# Mutating a nanobody against a cyanobacterial DUF2642 protein

Our target is a DUF2642 domain-containing protein from Cyanobacteriota: MSAAQESARHPQLLDRLRHELGPEAQLVSVRQADSQRLRGVAVCAGRILSFVLEAEQNRLRTQPLFEVLEHRRLR

Our starting nanobody, numbered sequentially like the target, is: QVQLVESGGGLVQAGGSLRLSCAASGSIGRFLGVGWYRQAPGKQRELVATIVLDGDTGYADSVKGRFTISRDNAKNTVYLQMNSLKPEDTAVYYCRHFELYSRKVLSYWGQGTQVTVSS

Every complex we discuss is computed, and so is every binding outcome; nothing is measured.

## L32Y/V105I

We begin by enlarging two binder residues: L32 in CDR1, which rests on target V41, and V105 in CDR3, which rests on target L65. The variant is less likely to bind, by the model, so the starting design remains the current lead. No reliable pose emerges, leaving crowding as only a guess.

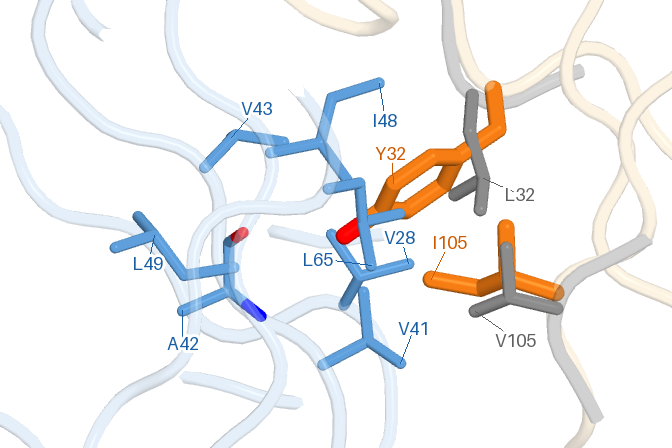
L32Y/V105I is overlaid on the earlier pose, with old side chains gray, new ones orange, and target residues including V41 and L65 blue. In every panel, a dashed line is a polar contact in that particular model; some don't hold up in repeat predictions, and the text doesn't count them.

## R30K/T50I/G58A

In CDR1, R30 hydrogen-bonds to the backbone of target M1 and touches target S2. In CDR2, T50 lies against target F66, while G58 grazes target L69 and R72. Together, these mutations are expected to hurt, and we drop them. The binding geometry is uncertain; perhaps lysine cannot reproduce arginine's contacts, or CDR2 lacks room.

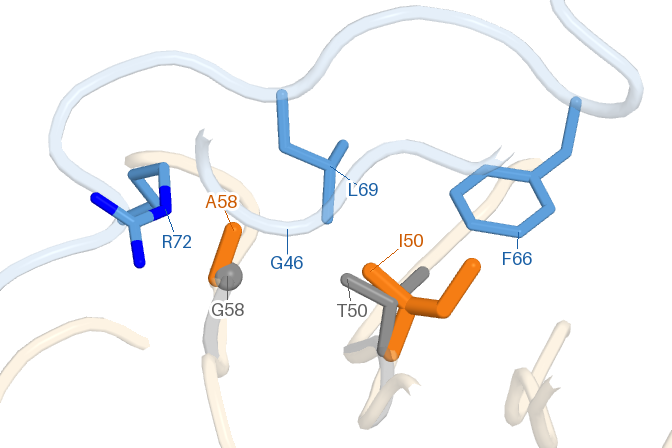
T50I and G58A are placed on the earlier pose beside target F66, L69 and R72.

## G33M/D56H/V105W

Now all three loops change. Binder G33 brushes target I48, and binder V105 meets target L65. Binder D56 forms a salt bridge with target R73, touches target G46 and lies near the like-charged target E24. The combination is predicted to diminish binding. We have no dependable structure, but histidine would probably forfeit the salt bridge, while both other mutations add bulk.

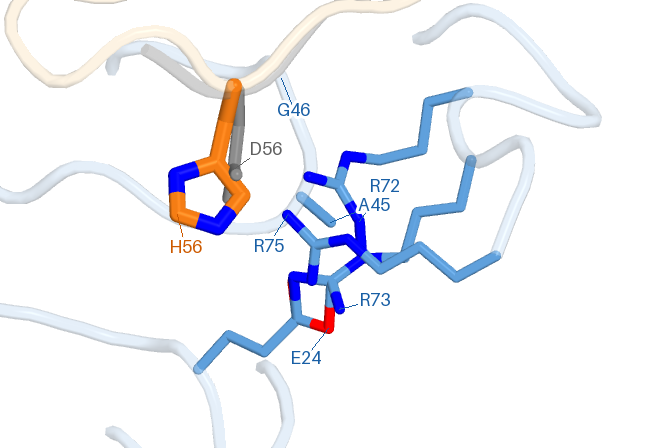
D56H is superimposed on the earlier pose near target E24, G46 and R73.

## L32I/T50V

These mutations roughly preserve size. Binder L32, against target V41, moves its branch point, and binder T50, against target F66, trades a hydroxyl for a methyl. The variant is inferior by the score. The model cannot place it confidently, so contacts offer no explanation.

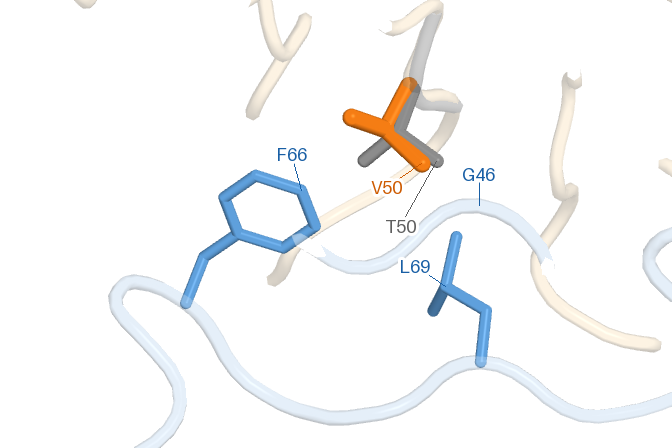
T50V is shown on the earlier pose with target G46, F66 and L69.

## V52I/S102G

V52 in CDR2 sits against target G46 and I48, whereas S102 in CDR3 has no consistent partner. This pair is expected to hurt, and we stay with the starting design. Without a settled pose, we can only suggest that isoleucine fits awkwardly or that glycine loosens CDR3.

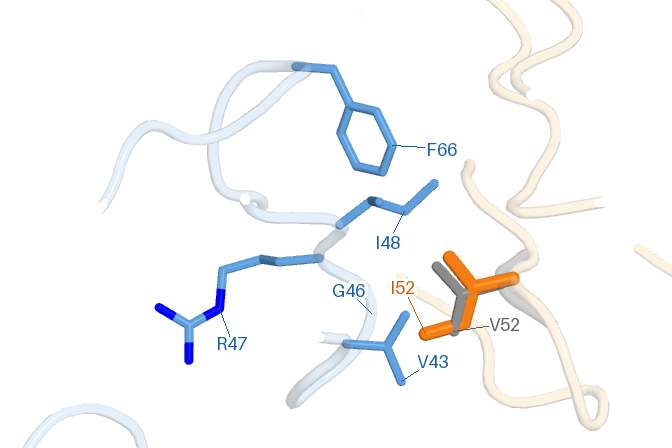
V52I is laid over the earlier pose near target G46, I48 and F66.

## G33W/L53M

Here the smallest residue becomes the largest at CDR1 position 33, which skims target I48. In CDR2, flexible methionine replaces L53, which contacts target V43. The model rates this variant less likely to bind, and finds no convincing placement. Tryptophan may need more space than glycine leaves.

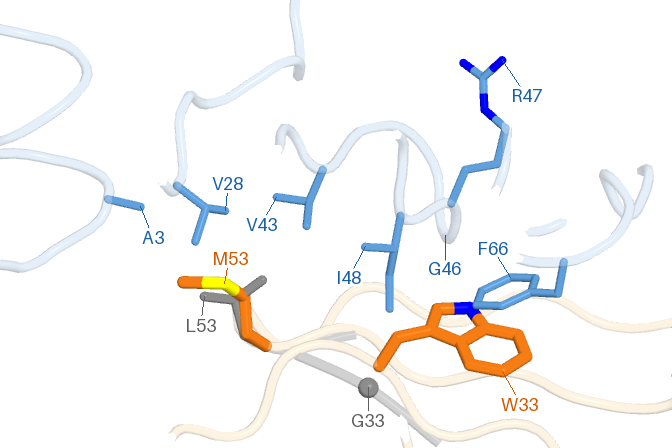
G33W/L53M is overlaid on the earlier pose beside target V28, V43 and I48.

## R30V/F98Y

We remove the CDR1 arginine that reaches target M1 and S2, and add a hydroxyl to F98 in CDR3, which lies against target L65 and F66. The pair is predicted to boost binding and becomes the current lead.

Y98 keeps both packing partners and adds a hydrogen bond to the backbone of target L65. V30 makes no lasting contact. In the binder's framework, Y37 now meets target F66 and hydrogen-bonds to target E67. Tyrosine plausibly suits position 98 because its ring covers nonpolar side chains while its hydroxyl reaches the backbone, although we cannot separate the two mutations.

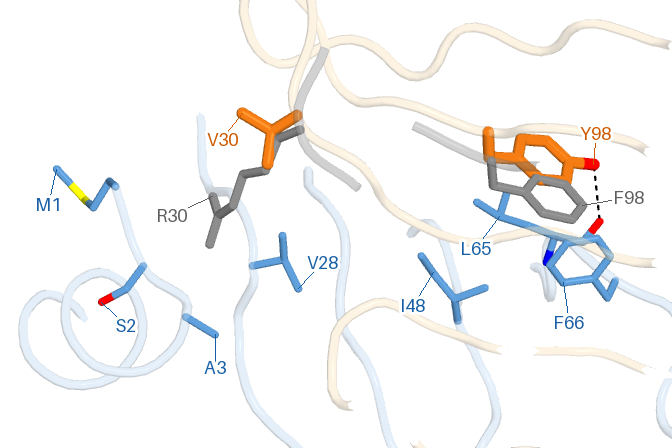
R30V/F98Y appears with target M1, S2, L65 and F66.

## L32I/L106T

In the current lead, binder L32 leans on target I48, and L106 in CDR3 has no stable target contact. Mutating both is predicted to diminish binding sharply. There is no trustworthy pose to explain why. Possibly L106 supports its own loop in a way that the smaller, polar threonine cannot.

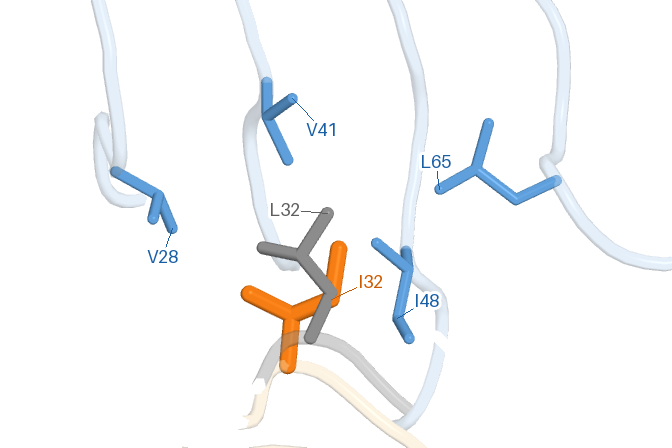
L32I is shown among target V28, V41, I48 and L65.

## V34F/R96H

Both positions have only glancing contacts: V34 in CDR1 with target F66, and R96 in CDR3 with target L65 and F66. The variant is far inferior by the score, and its placement is unresolved. These residues may help shape the nanobody's binding face, a role that target contacts would not reveal.

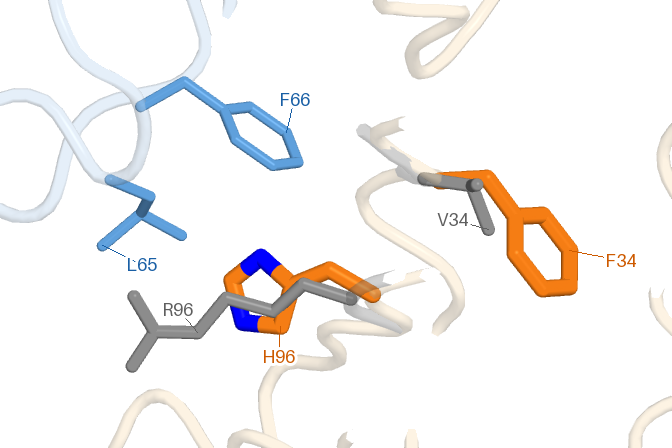
V34F/R96H is superimposed on the earlier pose beside target L65 and F66.

## G33P/G58D/Y59D

We put proline into CDR1, where G33 grazes target F66, and two acids into CDR2, where G58 and Y59 brush target L69. Y59 also skims target E70. The result is much less likely to bind, by the model, and has no clear pose. Proline could distort the backbone, and the aspartates could repel target E70.

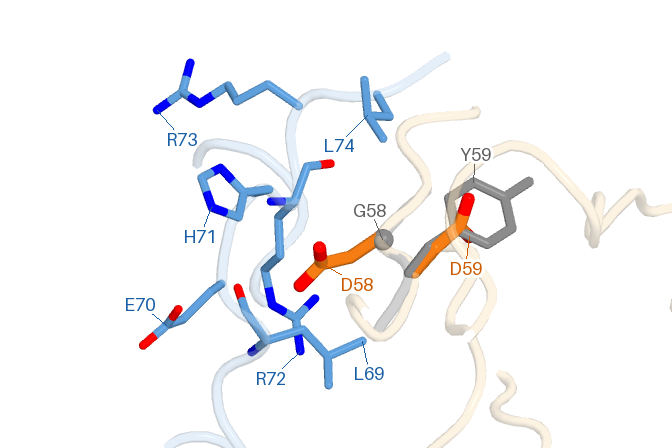
G58D and Y59D are placed on the earlier pose along target L69 through L74.

## V52L/L53F

Two CDR2 neighbors grow while staying hydrophobic. V52 touches target G46 and I48, and L53 touches target V28 and V43. This variant is superior by the score, so both mutations join R30V/F98Y in the current lead.

L52 now contacts target I48 and F66, while F53 keeps its partners and adds target I48. There are costs: binder Y37 loses its packing against target F66, and binder D56 loses its packing and backbone hydrogen bond at target G46. Broader coverage of the hydrophobic patch presumably outweighs those losses.

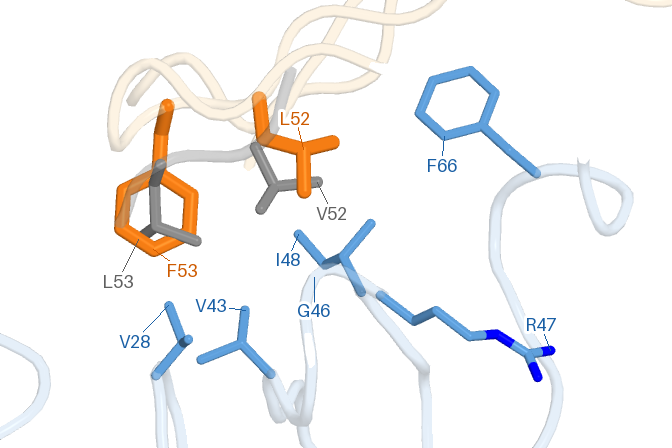
V52L/L53F is seen with target V28, V43, I48 and F66.

## R103T/K104F

In CDR3, R103 and K104 both lie against target R31. R103 also forms a salt bridge with target E6, hydrogen-bonds to the backbone of target V30, and bonds through its own backbone to target R31, all near the like-charged target R9. Replacing both is expected to hurt badly. The pose becomes unreliable; losing arginine's polar network is a likely cause, though K104F may contribute.

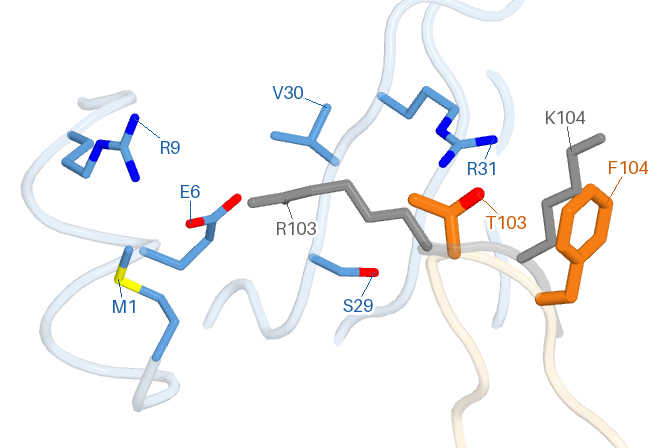
R103T/K104F appears beside target E6, R9, V30 and R31.

## D56R/Y59S/Y98R

In CDR2, D56 now only grazes target G46, and Y59 skims target L69 and H71. In CDR3, Y98 holds target L65 and F66, with its hydrogen bond to the L65 backbone. The triple is predicted to diminish binding greatly. No firm pose results, but I suspect that charged arginine is a poor substitute for a ring on that nonpolar surface.

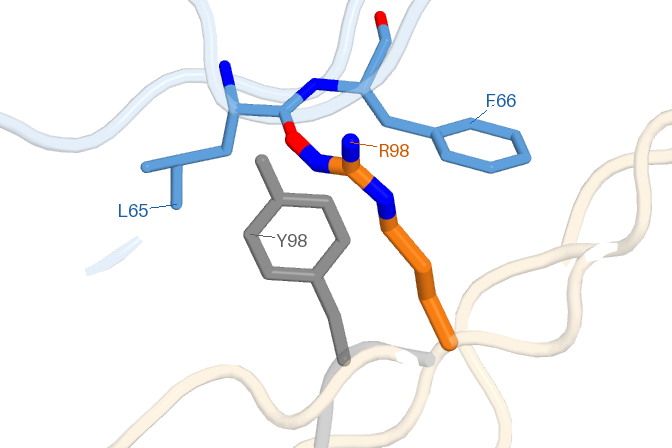
Y98R is shown next to target L65 and F66.

## G33F/D54Q

G33 in CDR1 lightly touches target F66, and D54 in CDR2 has no regular partner. By the model, this variant is far less likely to bind, and its orientation is uncertain. Methionine, tryptophan, proline and phenylalanine at position 33 all appear in losing variants. That suggests a need for glycine's size or flexibility, although each comes with other mutations.

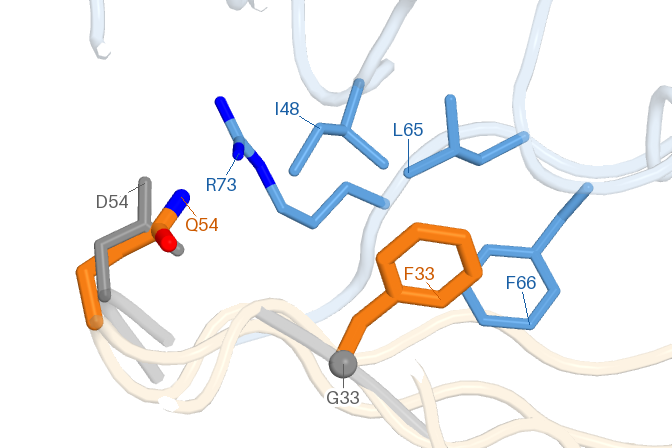
G33F/D54Q is overlaid on the earlier pose with target I48, L65, F66 and R73.

## T57D/R103E

We introduce acids at T57 in CDR2, which brushes target L74, and at R103 in CDR3, the salt-bridge partner of target E6. The variant is greatly inferior by the score, and the current lead stands. We cannot trust any new contacts, but charge reversal would plausibly turn attraction to target E6 into repulsion, despite the target arginines nearby.

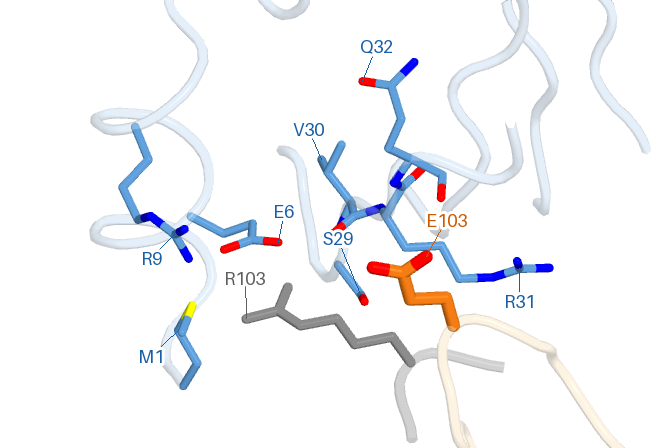
R103E is laid over the earlier pose near target E6, R9 and R31.

## V30R/L32I/Y59W

In CDR1, we restore arginine where V30 has no steady partner, and change L32, which rests on target I48. In CDR2, tryptophan replaces Y59, which just reaches target L69 and H71. These mutations are expected to help greatly, and we keep all three.

W59 lies against target H71, R72 and R73, and makes a backbone-to-backbone hydrogen bond with H71. I32 stays on target I48, while R30 only grazes target M1 and S2. Binder Y37 regains target F66, and binder D56 packs against target G46 and L74, although binder R103 loses its backbone hydrogen bond to target R31.

The broad tryptophan ring may steady CDR2 along this target strand, but no variant isolates it. Notice too that L32I appears in two earlier losers: a losing combination does not rule out each of its mutations.

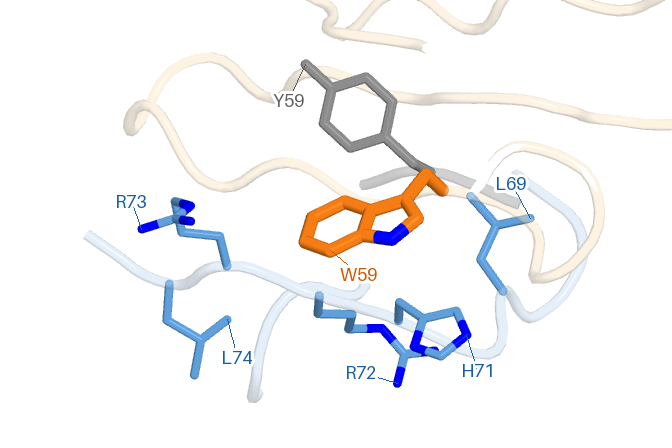
Y59W is shown with target L69, H71, R72, R73 and L74.

## V52L/L53F/Y59W with L32I/F98Y

The best design overall carries these five mutations, with position 30 back to arginine. The model finds it far more likely to bind than the start, and predicts its interface confidently.

Its sequence is: QVQLVESGGGLVQAGGSLRLSCAASGSIGRFIGVGWYRQAPGKQRELVATILFDGDTGWADSVKGRFTISRDNAKNTVYLQMNSLKPEDTAVYYCRHYELYSRKVLSYWGQGTQVTVSS

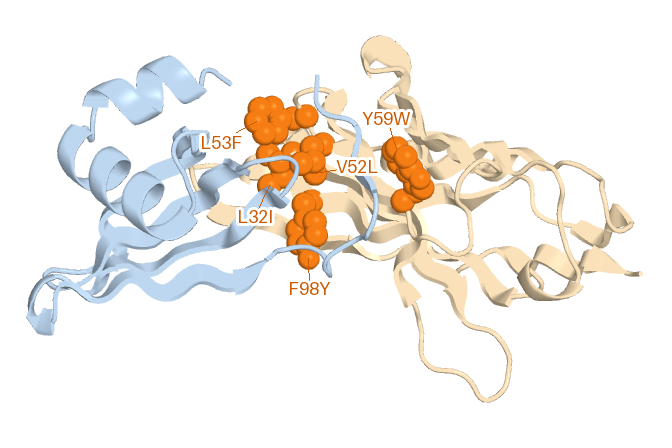
The final complex shows the target in pale blue, the binder in pale orange and the mutated side chains as orange spheres.

So what does this target want? The predictions favor a hydrophobic center, with binder I32, L52 and F53 covering target V28, V43, I48 and F66, and binder L47 and T50 against target F66 and L69. They favor rings that also hydrogen-bond: binder Y98 to the backbone of target L65, and binder Y37 to target E67.

Around that center, they favor a large aromatic at binder position 59, with the backbones of W59 and T57 pairing with target H71 and R73. They also favor a long, positive side chain at binder position 103, where arginine reaches target E6 and the backbone of target V30.

The predictions argue against replacing binder G33, removing or reversing the charge at 103, losing the ring at 98, or putting small polar residues at 59. Because every variant combines mutations, each of these preferences remains an inference.